# Fitting a minibinder to a helical face of dystrophin

The target, dystrophin from Rotaria magnacalcarata (possibly a single domain of it): MGEIVHEHNQLREALGSQDNVHPLVSRIEDWKKASIQNINNAAKQARTDLQAFLDSTKHRLVDSLGSIADQLKLSQTAPVYTENELDEWMKQLAELRQMFEKPQNIEIVEDESRNSSVRMIKVTEKSNSRSYPTINQKTLQPRPSTAVVSTGT

The starting design, a 66-residue minibinder: NSIEIIIKELIVAIEILRQMVKGSSPSRRRKILALERKIIELIKALRPEIRAEKAREARRRRSSSN

The site lies mainly on two target helices. One runs through K58, L65, L72 and Q76, the other through E83, M90, L93 and F100, and a loop carrying Y81 joins them. The binder lays its helix 1 along the first and its helix 2 mostly along the second.

All structures and binding effects here are computed, and none has been tested by experiment. Each round makes one or two substitutions in the running best, which at first is the starting design.

## Along the two binder helices

If I3→V/L35→V were made, would you call the result a stronger or weaker binder? Neither; predicted binding is comparable to before. Binder I3 rests against the target's K58, and V3 loses that contact. In helix 2, L35 reaches target W89, M90 and L93, while the shorter V35 keeps only M90. The interface appears to tolerate this much trimming, but the running best stays as it is.

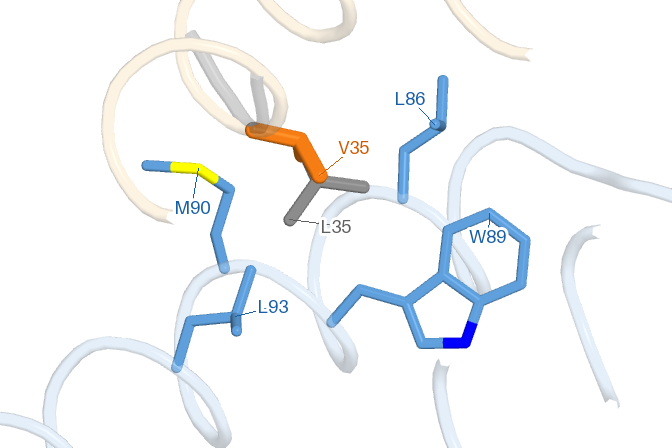
L35→V beside target L86, W89, M90 and L93, with the old side chain in gray, the new one in orange and target residues in blue. Each close-up shows one of several predicted models, with close polar atoms joined by dashes; some don't hold up in repeat predictions, and the text doesn't count them.

Does A45→E/E49→P bring about stronger binding than that of the running best? No, predicted binding weakens. Binder A45 lies against the target's F100, and E49 forms a salt bridge with target K58. The variant has no reliable modeled placement, so its contacts are unknown. Glutamate could put a charge against an aromatic ring, while proline cannot make the salt bridge and tends to disrupt helices. Either or both may be responsible.

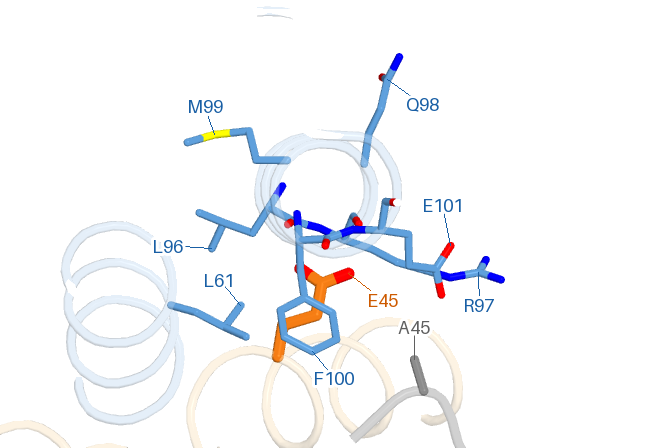
A45→E, overlaid on the earlier design's pose, near target L96, R97 and F100.

Is the effect of R28→K/L35→A on affinity positive, negative, or null? Negative, by prediction. Binder R28 leans on the target's Y81 and hydrogen-bonds to its backbone, and L35 covers target W89, M90 and L93. How the variant sits is uncertain. Alanine strips away more nonpolar surface than valine does, a plausible cost, but this round cannot separate the two substitutions.

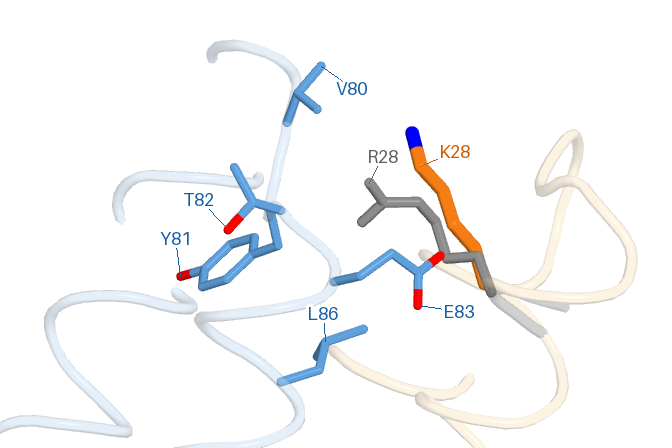
R28→K, overlaid on the earlier design's pose, near target Y81, T82, E83 and L86.

True or false: relative to the running best, E9→Y would favor binding to the target. False; it is expected to disfavor binding. Binder E9, in helix 1, only grazes the target's A69, and the tyrosine variant finds no dependable binding position. Its long ring system may fit poorly against this stretch of target helix, though no contacts confirm that.

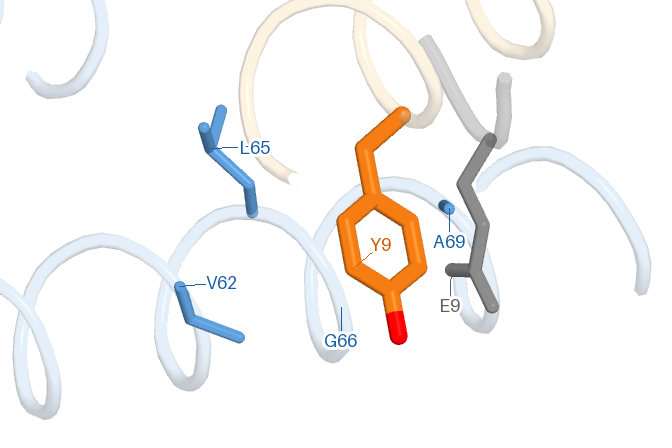
E9→Y near target V62, L65, G66 and A69.

Would you call the L42→F variant a stronger or weaker binder? Stronger in the prediction, and by a large margin. Binder L42, in helix 2, touches target L65 and R97. Phenylalanine keeps both and adds L93, L96 and F100. The broad ring seems to fill a hydrophobic hollow between the target helices that leucine only partly occupies. This design becomes the running best.

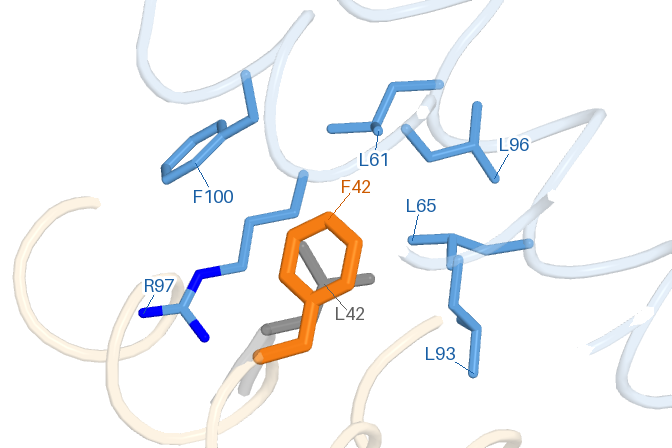
L42→F among target L61, L65, L93, L96, R97 and F100.

## The Y81 loop and the K58 end

Does S24→D bring about stronger binding than that of the running best? No; modeled binding matches the reference. In the binder's loop, S24 brushes the target's Y81, whereas D24 hydrogen-bonds to it. Binder S27 also gains a hydrogen bond to target E83, and binder E9 a salt bridge to target K73. Such polar bonds may do little more than replace bonds to water. The substitution is not kept.

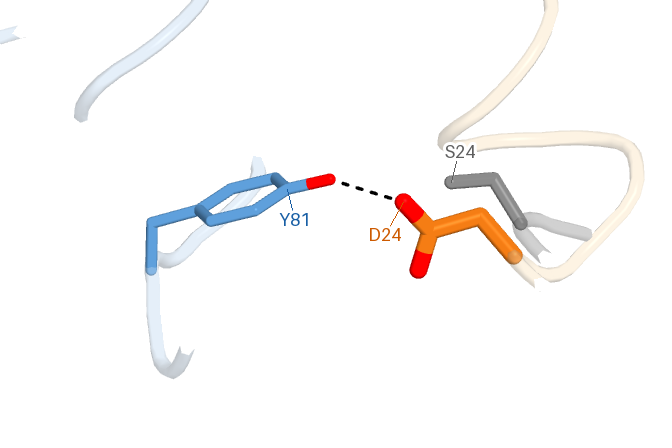
S24→D beside target Y81.

Is the effect of I3→E/M20→W on affinity positive, negative, or null? The predicted effect is null. Binder E3 stays against the target's K58 and adds a salt bridge. In the running best, M20 touches target Y81, and W20 extends that to L72, S75 and W89, although binder I16 loses L72. The added contacts bring no net gain, and the pair is set aside.

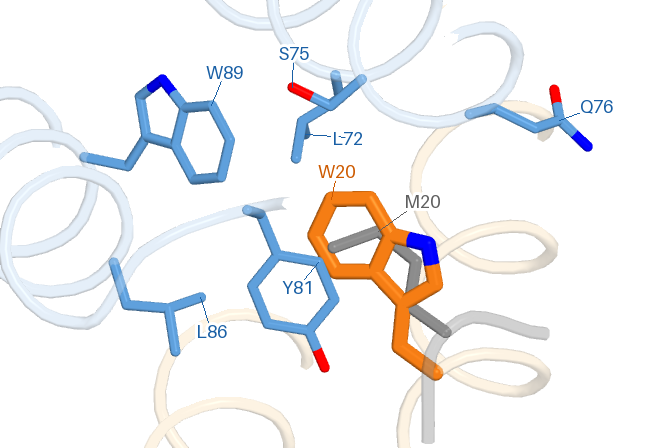
M20→W among target L72, S75, Y81 and W89.

True or false: I3→R would favor binding over the running best. False; it is predicted to disfavor binding severely. Binder I3 lies against the target's K58, and with arginine there the complex cannot be placed with confidence. Repulsion between positive charges is a reasonable inference, since the variants with valine or glutamate here hold their ground.

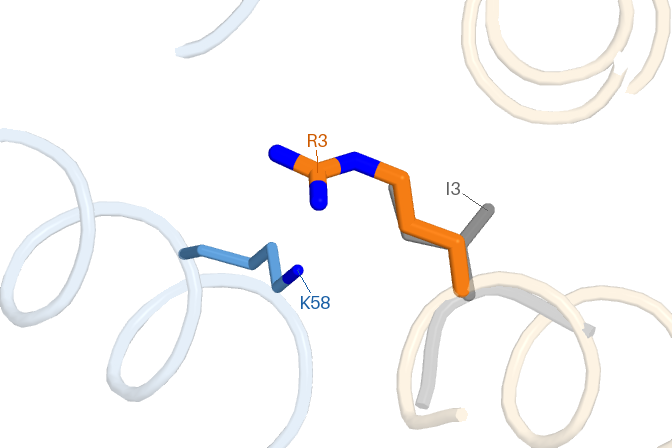
I3→R, overlaid on the earlier design's pose, beside target K58.

If Q19→L/I32→L were made, would the binder be stronger or weaker? Neither; the computed result is comparable to before. Binder Q19 has no consistent partner, and L19 only skims the target's Q76. In helix 2, L32 meets target L86 just as I32 does. Little changes at either position, and neither leucine is carried forward.

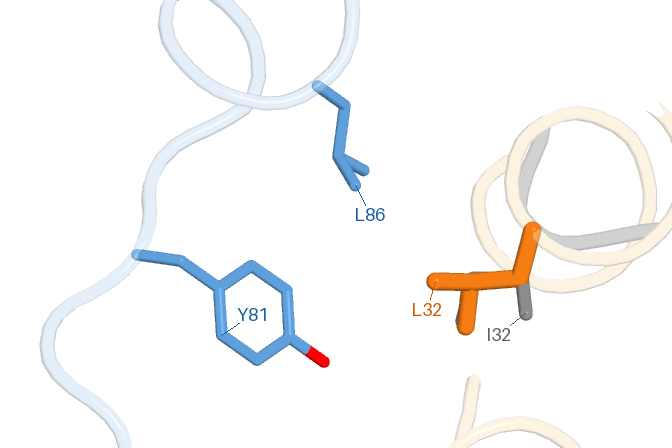
I32→L near target Y81 and L86.

## Around F100 and M90

Does L46→I bring about stronger binding than that of the running best? No, binding is predicted to weaken. Either side chain, late in binder helix 2, touches the target's F100. But binder F42 loses target L65, while the start of helix 1 picks up K58, L61 and V62. Isoleucine branches closer to the backbone and may shift the helices, though the contacts do not clearly explain the loss.

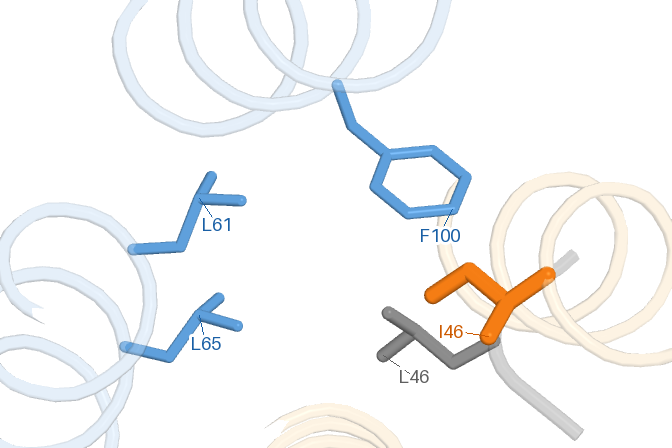
L46→I near target L61, L65 and F100.

Is the effect of K38→R/E49→M on affinity positive, negative, or null? Null, in the model. Binder K38 lies on the target's M90, and R38 reaches L93 as well. E49 by now rests against target F100, and M49 touches both F100 and K58. Meanwhile binder F42 trades target F100 for L61. This looks like a reshuffling of contacts, and the running best is unchanged.

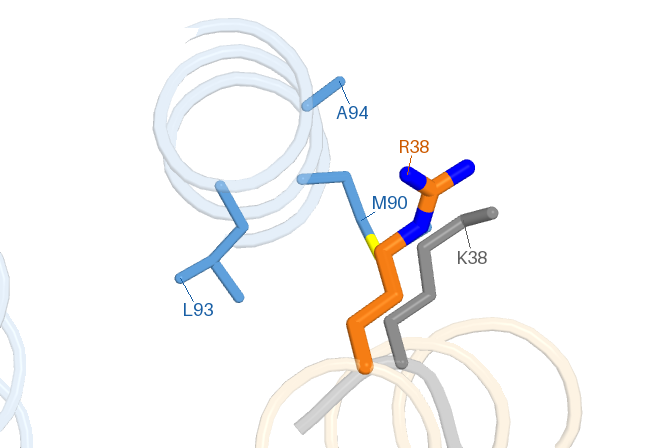
K38→R near target M90, L93 and A94.

## Helix 1 and the flanks of helix 2

True or false: relative to the running best, I16→L would favor binding. False; the prediction is far weaker binding. Binder I16 sits against target L72, K73 and Q76, and the leucine variant has no trustworthy pose. The two side chains are equal in size and similarly nonpolar, so shape may be the issue: leucine branches farther out and could crowd the target helix.

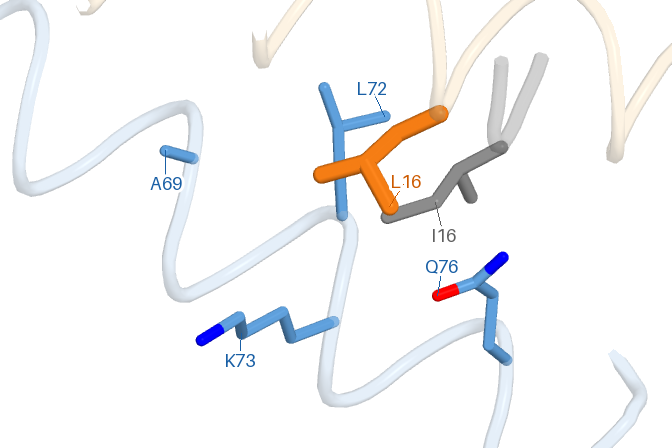
I16→L near target A69, L72, K73 and Q76.

With E9→H/R28→K, would you call the result a stronger or weaker binder? Stronger, as modeled. Binder E9 sits close to the target's like-charged D70, while H9 drops that negative charge and settles against V62, L65 and G66, perhaps fitting where the larger tyrosine does not. K28 preserves arginine's contact and backbone hydrogen bond with target Y81 and adds T82, E83 and L86. Binder S2, I5 and I6 gain contacts too, while I3 leaves target K58 and F42 leaves L65.

Neither substitution can take the credit alone, and both enter the running best. Lysine's presence here suggests that alanine at 35 was the likelier liability in the earlier pairing, although the backgrounds differ.

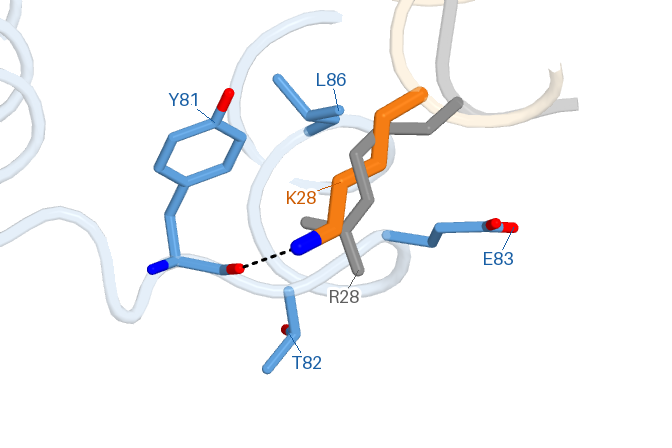
R28→K beside target Y81, T82, E83 and L86.

Does A34→N bring about stronger binding than that of the running best? No; predicted binding is level with it. Binder A34, in helix 2, is only just in reach of the target's M90, and N34 lies more fully against it. A polar amide probably gains little from a methionine neighbor, and alanine stays.

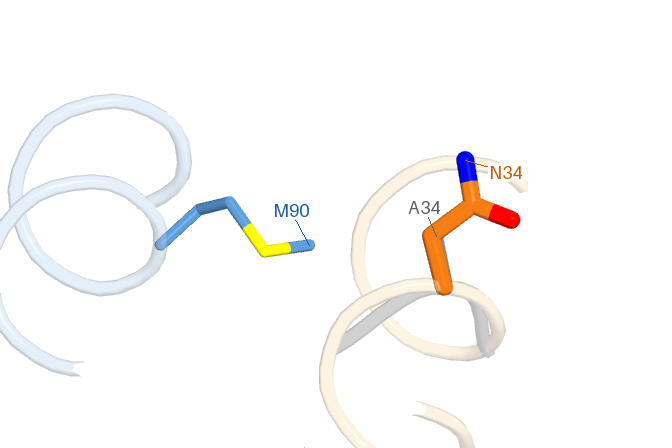
A34→N beside target M90.

Is the effect of I16→S on affinity positive, negative, or null? It is predicted to be positive. Binder I16 touches target L72, K73 and Q76. Serine gives up K73, keeps L72 and hydrogen-bonds to Q76, while binder Q19 gains target Q76 and binder M20 gains S75. Taken with the leucine result, this suggests a tight spot where a small polar side chain lets the helices settle together. S16 joins the running best.

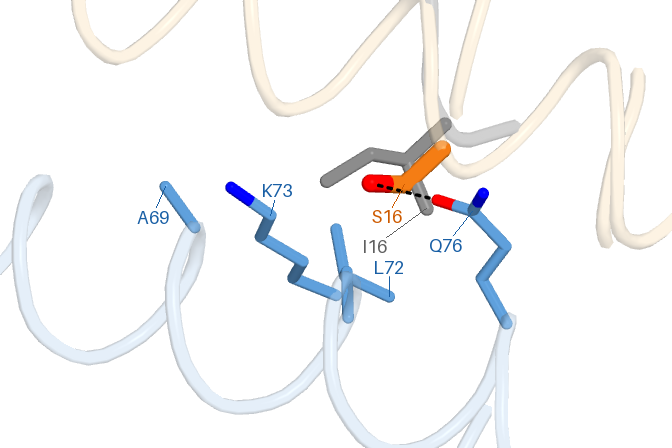
I16→S near target A69, L72, K73 and Q76.

True or false: relative to the running best, I3→T would favor binding. False; binding is expected to be essentially unaffected. Binder I3 no longer has a stable target contact, and T3 merely brushes the target's K58. Binder E49 regains its salt bridge to K58, without net benefit. An uncharged exchange at this edge seems to matter little, and threonine is not adopted.

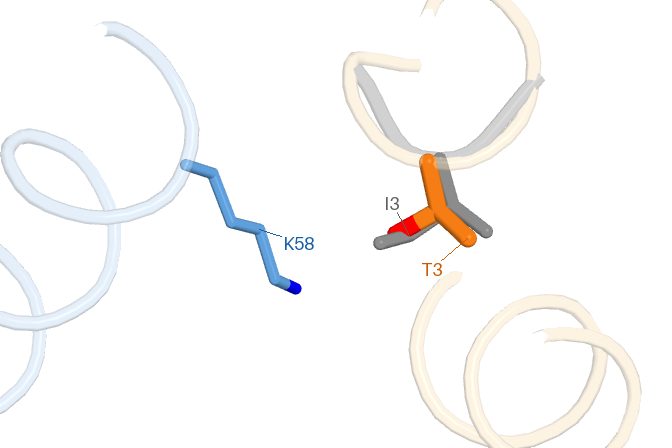
I3→T beside target K58.

## What this target wants

The best design overall carries E9→H/I16→S/R28→K/L42→F. It has a confidently modeled interface and is predicted to bind far better than the start.

Its sequence: NSIEIIIKHLIVAIESLRQMVKGSSPSKRRKILALERKIIEFIKALRPEIRAEKAREARRRRSSSN

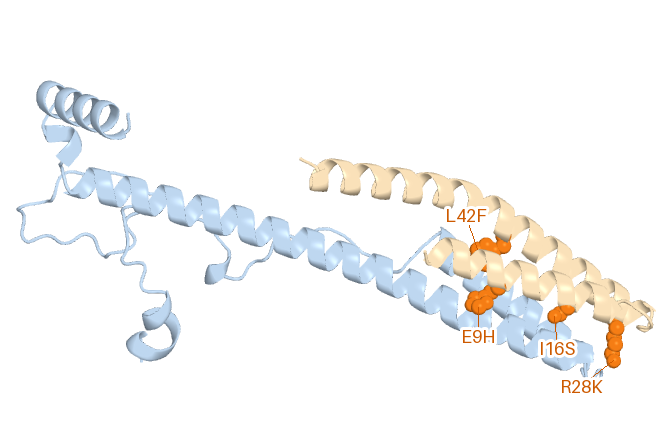
The final complex, with the target in pale blue, the binder in pale orange and the side chains that differ from the start as orange spheres.

The predictions favor a nonpolar core centered on an aromatic ring at binder position 42, against target L65, L93, L96, R97 and F100. Around it, binder L46 meets target F100, binder L35 covers target W89, M90 and L93, and binder I6 and L10 lie on target L65.

Along helix 1 they favor a small hydrogen-bonding side chain at 16, facing target Q76, with binder L17 and M20 on target L72. Histidine at 9 and lysine at 28, by the target's Y81 loop, are supported as a pair. Binder K31 supplies a positive charge for target E83 and D87, though it was never varied.

The predictions argue most strongly against arginine at 3 and leucine at 16, and also against tyrosine at 9 and isoleucine at 46. Alanine at 35, glutamate at 45 and proline at 49 are suspect, but each appears only in a double substitution. Extra contacts around the rim, at positions such as 24 and 34, leave predicted binding about where it was.